# Mutating a nanobody against a bacterial surface antigen domain-containing protein

The target is a bacterial surface antigen domain-containing protein, or possibly one domain of it. The site combines helices with neighbouring strands and loops.

Target sequence: MQFQFLRPTTALCILLGGICQPAQALELRWLQYSPVRYFTDKDWDMMKETARQLLNSGKDGDSATWENPESGNQGSLRALSTIEKGGTTCREAEITNQAKKRSGTSRFIFCRQADGTWKISR

Starting nanobody: QVQLQESGGGLVQPGGSLRLSCAASGYISSNQALNWVRQAPGEGREWVSGIFVRGGLIYYADSVKGRFTIARDNVKNTLYLLMDSLKSDDTAVYYCARVVFDTEDDDYTYYWGQGTQVTVSS

A model of the two together, with the target as the first chain:
Amino acid sequence: MQFQFLRPTTALCILLGGICQPAQALELRWLQYSPVRYFTDKDWDMMKETARQLLNSGKDGDSATWENPESGNQGSLRALSTIEKGGTTCREAEITNQAKKRSGTSRFIFCRQADGTWKISR
Amino acid sequence: QVQLQESGGGLVQPGGSLRLSCAASGYISSNQALNWVRQAPGEGREWVSGIFVRGGLIYYADSVKGRFTIARDNVKNTLYLLMDSLKSDDTAVYYCARVVFDTEDDDYTYYWGQGTQVTVSS
Repeated sequence: MQFQFLRPTTALCILLGGICQPAQALELRWLQYSPVRYFTDKDWDMMKETARQLLNSGKDGDSATWENPESGNQGSLRALSTIEKGGTTCREAEITNQAKKRSGTSRFIFCRQADGTWKISR
Repeated sequence: QVQLQESGGGLVQPGGSLRLSCAASGYISSNQALNWVRQAPGEGREWVSGIFVRGGLIYYADSVKGRFTIARDNVKNTLYLLMDSLKSDDTAVYYCARVVFDTEDDDYTYYWGQGTQVTVSS
């Protein structure tokens, strides 16, 4: 008579109110790996002004960069495409940011507002 | 000190839409990210979408990208989640959460609302 013992599957669980939750569900990976969480007020101002100039005046395919020597942080923006939709101009831009030892690239859609400013829609 | 109160949940059919609201009772400083996080029955918490208060950069989980839209109204001090093309897999309690961070370290502090139930069922 042979017995075969099944080994239990190992899962990392965090007990919360008696419910086993995977550790990945409690980790906000986008915030943990996002370089912009380390941006100073001046870094944000430089990135926003660089975006404003690129989106107002740049052609699709154009790039712009900024660097803050006080923080050592930097970024680059590239205009990817322009879409006219319902009388609204929207532009897709790829933004690469660097702060500390973190680097991240994301794409955003900016839509021009009635006052001429740009707002991220997606 | 800052209290978060979600509303707008309910029962909808697949393909339907809902708008969730999260009212904040006090000042939200720029060193925060505002988030929607959901928890389905028997599962861990899953991050849905977030916005950096400084600069307004917006991020989505892949599972909701293109269907959900996060927005913030600074005048009403309210965070929104516009949910379109709802699926049964979107059934969960939806929490508003603010994450306070310091640009000088890697630590986060989470502050959670009470949650609002969204049920997508035929």

All structures and binding effects here are computer predictions, not measurements. Each mutant is built on the template, the best design so far. Numbering is sequential along each chain, and residues belong to the nanobody unless labelled as the target's.

## p.Gln32Asp and p.Thr103Pro

This mutant is predicted to bind far more loosely than the template. Gln32 in CDR1 has no steady partner, while Thr103 in CDR3 rests against target Tyr38. Proline may distort the loop, but no reliable complex emerges, and neither mutation can be blamed alone.

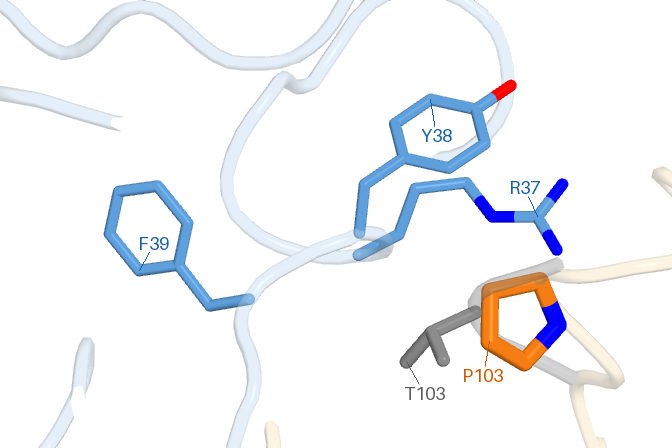
p.Thr103Pro overlaid on the template's pose (old side chain gray, new orange), with target Arg37, Tyr38 and Phe39 in blue. Throughout, dashed lines are the polar contacts of just the one model drawn; the text goes by what most predictions agree on, which may be fewer bonds.

## p.Gly55Phe and p.Phe101Lys

Grafting these onto the template greatly loosens its predicted grip. Gly55 in CDR2 grazes target Trp44, and Phe101 in CDR3 lies against target Arg37. The mutant's placement is uncertain, but lysine could repel that arginine, and phenylalanine could crowd CDR2.

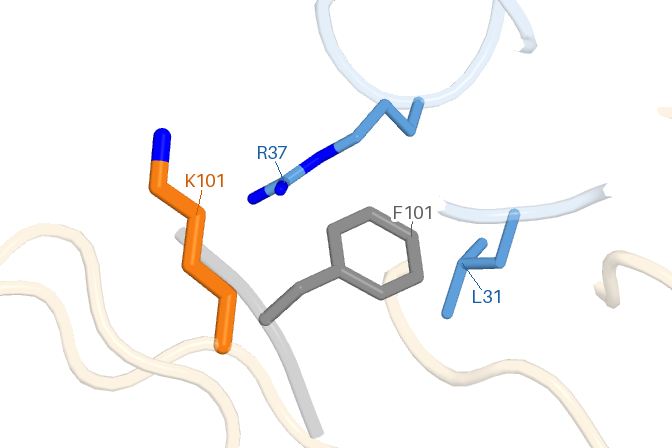
p.Phe101Lys overlaid on the template's pose, near target Leu31 and Arg37.

## p.Phe101Pro and p.Glu104Asp

The predicted effect of this CDR3 pair is much weaker binding. Proline removes the aromatic ring beside target Arg37, while aspartate shortens a side chain with no consistent contact. Without a dependable model of the complex, the cause stays open.

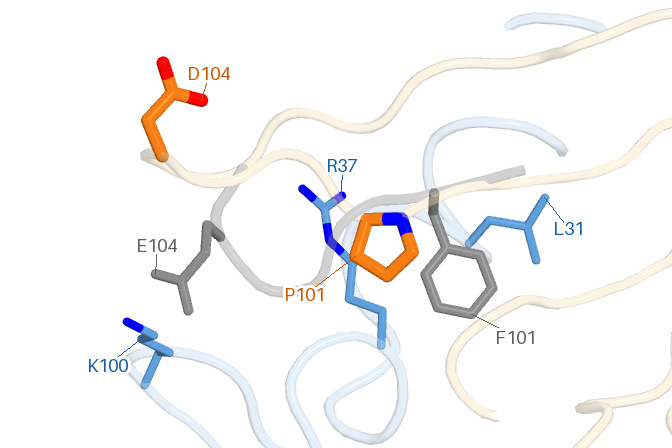
p.Phe101Pro and p.Glu104Asp with target Leu31, Arg37 and Lys100.

## p.Asn35Trp and p.Phe52Tyr

With these mutations, the nanobody is expected to hold far less firmly. Asn35 in CDR1 skims target Trp30, and Phe52 in CDR2 nestles among target Trp30, Leu31, Ser34, Val36, Arg37 and Trp44. Extra bulk or a buried hydroxyl may fit poorly here, though the mutant cannot be placed reliably.

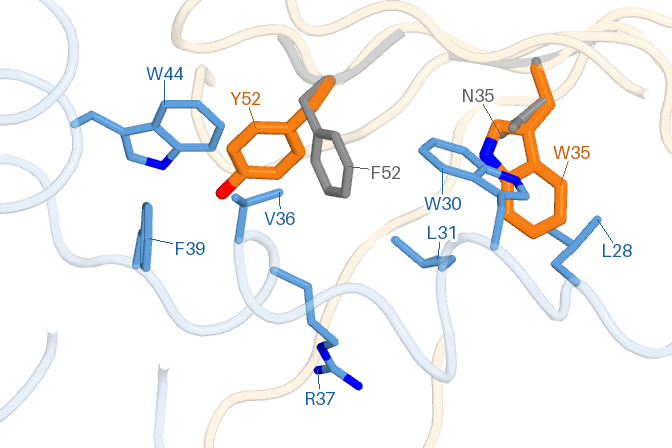
p.Phe52Tyr and p.Asn35Trp overlaid on the template's pose, near target Trp30, Leu31, Val36 and Trp44.

## p.Gly56Val

For predicted binding, this CDR2 mutation is harmful. Glycine brushes target Ile120, and valine adds only glancing contacts with target Trp44, Lys48 and Phe110. The nanobody shifts: Arg54 gains a backbone hydrogen bond to target Lys48, but Leu57 leaves target Ile120 and Thr103 leaves target Tyr38. The loop may need glycine's backbone freedom.

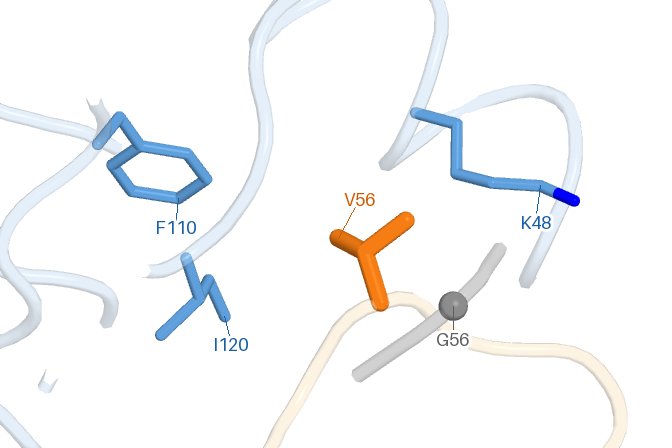
p.Gly56Val with target Lys48, Phe110 and Ile120.

## p.Phe52Trp and p.Phe101Pro

Computed affinity turns out higher, and this mutant becomes the template. In a shifted pose, Trp52 keeps target Val36, Arg37 and Trp44 from phenylalanine's partners, and Pro101 still meets target Arg37. Leu57 loses target Val36 and Met47, and Thr103 loses target Tyr38. The larger indole may fit the helical surface better, but neither mutation is tested alone. Proline at 101 is evidently tolerable in this combination.

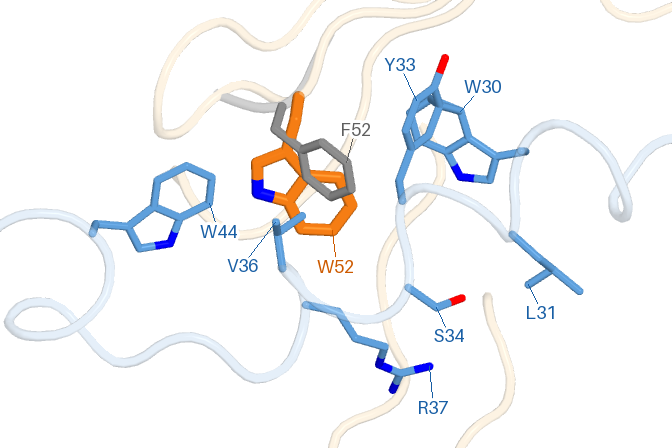
p.Phe52Trp with target Trp30, Leu31, Val36, Arg37 and Trp44.

## p.Pro101Leu

This mutant is predicted to bind more loosely than the new template. Leucine, like proline, contacts target Arg37, but the nanobody moves. Leu57 regains target Met47, while Asp106 loses its backbone hydrogen bond to target Arg37. Leucine may support the shape of CDR3 less well.

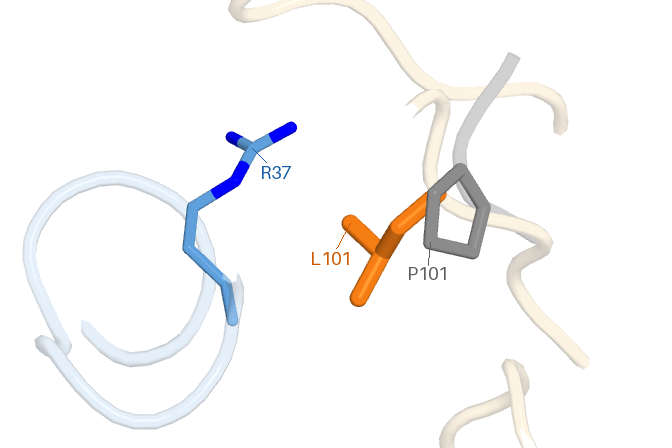
p.Pro101Leu beside target Arg37, with the template overlaid on the mutant's pose.

## p.Tyr59Phe and p.Tyr110Phe

Adding this pair sharply loosens the modelled grip. Position 59 in CDR2 keeps target Phe108 but trades target Ser106 for Trp30. Position 110 in CDR3 goes from grazing target Glu27 to lying against target Leu26 and Leu28. The pose shifts, and Asp107 loses its backbone hydrogen bond to target Arg37. Only hydroxyls are removed, so at least one may help position the nanobody.

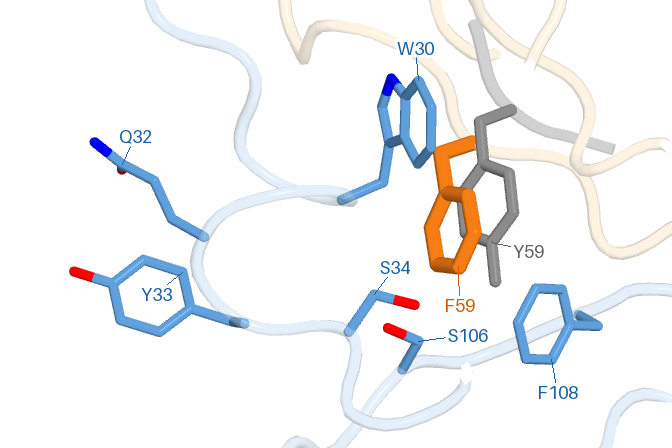
p.Tyr59Phe with target Trp30, Ser106 and Phe108.

## p.Ile28Thr

The computed effect of this CDR1 mutation is stronger binding, and it joins the template. Neither isoleucine nor threonine makes steady contact with the target. Nearby Asn31, however, gains hydrogen bonds to target Trp44 and to the backbone of target Val36 and Phe39. The smaller, polar threonine plausibly acts indirectly, letting the loop settle against the site.

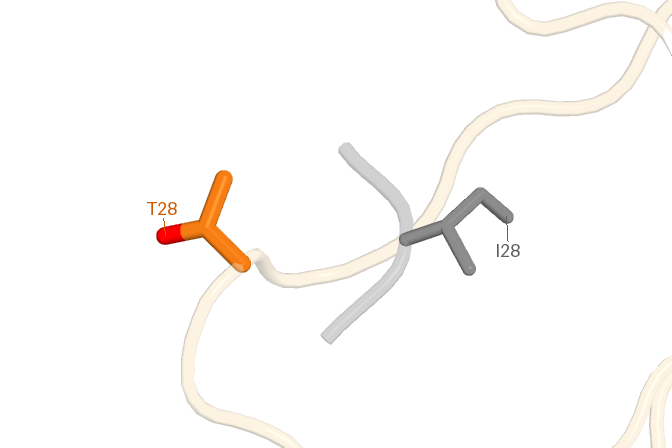
p.Ile28Thr, with the template overlaid on the mutant's pose and no target residue close enough to draw.

## p.Leu57Asn and p.Asp105Tyr

With this pair, the nanobody is predicted to hold much less firmly. Leu57 in CDR2 sits against target Trp44, Met47 and Phe108, while the backbone of Asp105 in CDR3 hydrogen-bonds to target Arg37. Polar asparagine probably suits the hydrophobic patch poorly, but no trustworthy pose is found, and tyrosine may contribute.

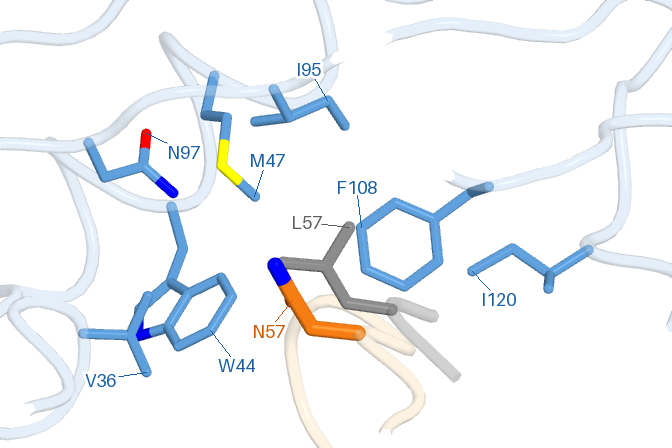
p.Leu57Asn with target Trp44, Met47, Phe108 and Ile120.

## p.Gly56Thr and p.Asp107Ser

For computed binding, these mutations are very harmful. Position 56 still brushes target Ile120, and position 107 in CDR3 keeps its backbone hydrogen bond to target Arg37, so the contacts do not explain the loss. Reduced backbone freedom at 56, as with valine, or the missing negative charge at 107 might.

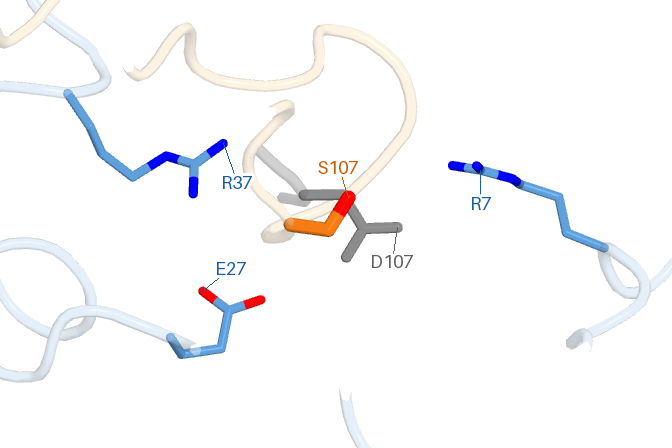
p.Asp107Ser with target Arg7, Glu27 and Arg37.

## p.Asn35Asp and p.Trp52Arg

Predicted affinity turns out far lower. Asn35 lightly touches target Trp30 and Leu31, and in the current template Trp52 contacts both, plus target Val36, Arg37 and Trp44. The mutant has no convincing placement. Both mutations bring charge to a largely hydrophobic surface, and arginine may also repel target Arg37.

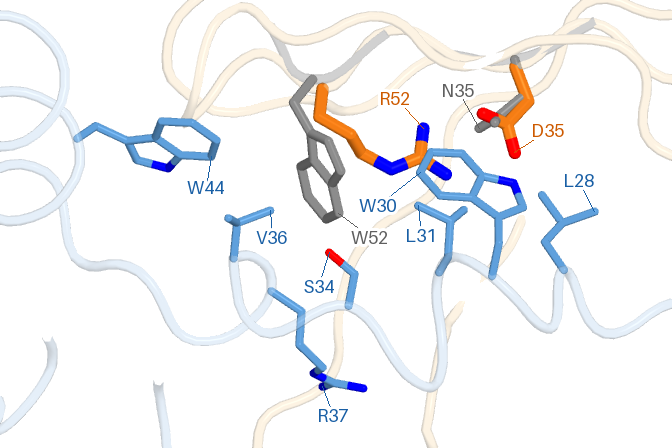
p.Trp52Arg and p.Asn35Asp overlaid on the template's pose, near target Trp30, Leu31, Arg37 and Trp44.

## p.Leu57Val and p.Tyr59Val

This mutant is expected to be a far looser binder than the template. Leu57 and Tyr59 together cover target Trp30, Trp44, Met47 and Phe108. Valine is hydrophobic but may be too short to reach them, although the mutant's own contacts are uncertain.

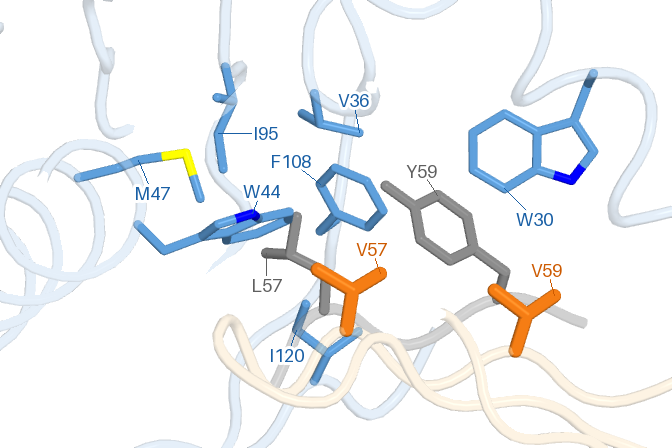
p.Leu57Val and p.Tyr59Val with target Trp30, Trp44, Met47 and Phe108.

## p.Pro101Phe and p.Tyr108Val

Grafting this CDR3 pair onto the template improves its predicted grip, and both are carried forward. Where proline meets only target Arg37, Phe101 also reaches target Leu31 and Gln32. Tyr108 contacts those same residues and hydrogen-bonds to the backbone of target Leu31, whereas Val108 keeps only target Gln32. Valine may make room for the restored ring, though their effects cannot be separated.

Elsewhere, Arg45 gains target Glu27 and Thr103 regains target Tyr38. Trp47 loses target Leu28, and Asp107 loses its backbone hydrogen bond to target Arg37.

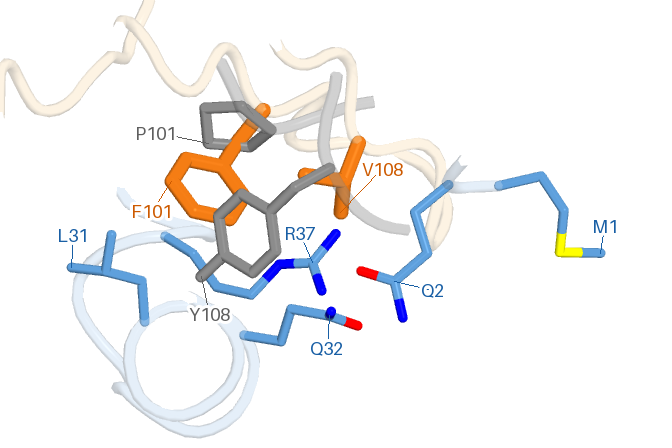
p.Tyr108Val and p.Pro101Phe with target Leu31, Gln32 and Arg37.

## p.Gly56Phe and p.Tyr59Trp

The expected effect of these mutations is weaker binding. Phe56 replaces glycine's faint contact with packing against target Met47, Lys48, Ala51, Phe110 and Ile120, and Trp59 retains target Trp30 and Phe108. Yet Asn31 loses its hydrogen bonds to target Val36, Phe39 and Trp44, a cost that may outweigh the added packing.

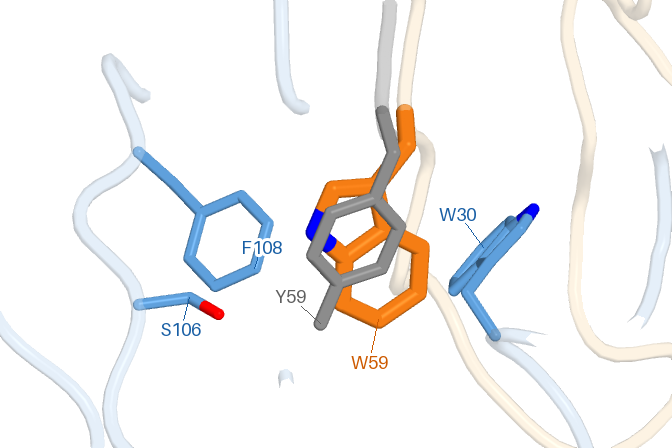
p.Tyr59Trp with target Trp30, Ser106 and Phe108.

## The resulting design

The best design carries p.Ile28Thr, p.Phe52Trp and p.Tyr108Val, with position 101 back at phenylalanine. It is predicted to bind far better than the starting nanobody, and its interface is modelled with confidence.

Final sequence: QVQLQESGGGLVQPGGSLRLSCAASGYTSSNQALNWVRQAPGEGREWVSGIWVRGGLIYYADSVKGRFTIARDNVKNTLYLLMDSLKSDDTAVYYCARVVFDTEDDDVTYYWGQGTQVTVSS

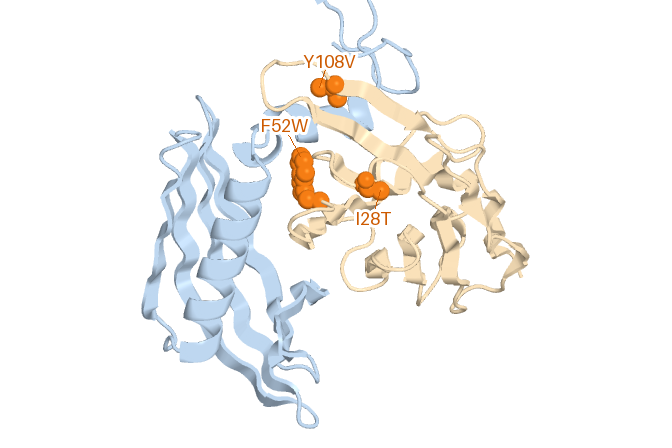
The final complex, with the target pale blue, the nanobody pale orange and side chains that differ from the start as orange spheres.

## What this target wants from a binder

The predictions favor a hydrophobic centre in CDR2: tryptophan at 52 against target Leu31, Val36, Arg37 and Trp44, leucine at 57 against target Trp44, Met47 and Phe108, and tyrosine at 59 against target Trp30 and Phe108. In CDR3 they favor aromatic Phe101 paired with the smaller Val108.

Polar contacts surround this centre. Asn31 hydrogen-bonds to the target backbone and target Trp44, apparently helped by threonine at 28. Arg54 forms salt bridges with target Asp41 and Asp45, Asp106 hydrogen-bonds to target Arg37 and Tyr38, and Tyr110 does so to target Gln32.

The predictions disfavor replacing Gly56, putting leucine at 101, and removing both hydroxyls at 59 and 110. On the evidence of paired mutations only, they also argue against charge at 35, 52 or 101, and against polar or shorter side chains at 57.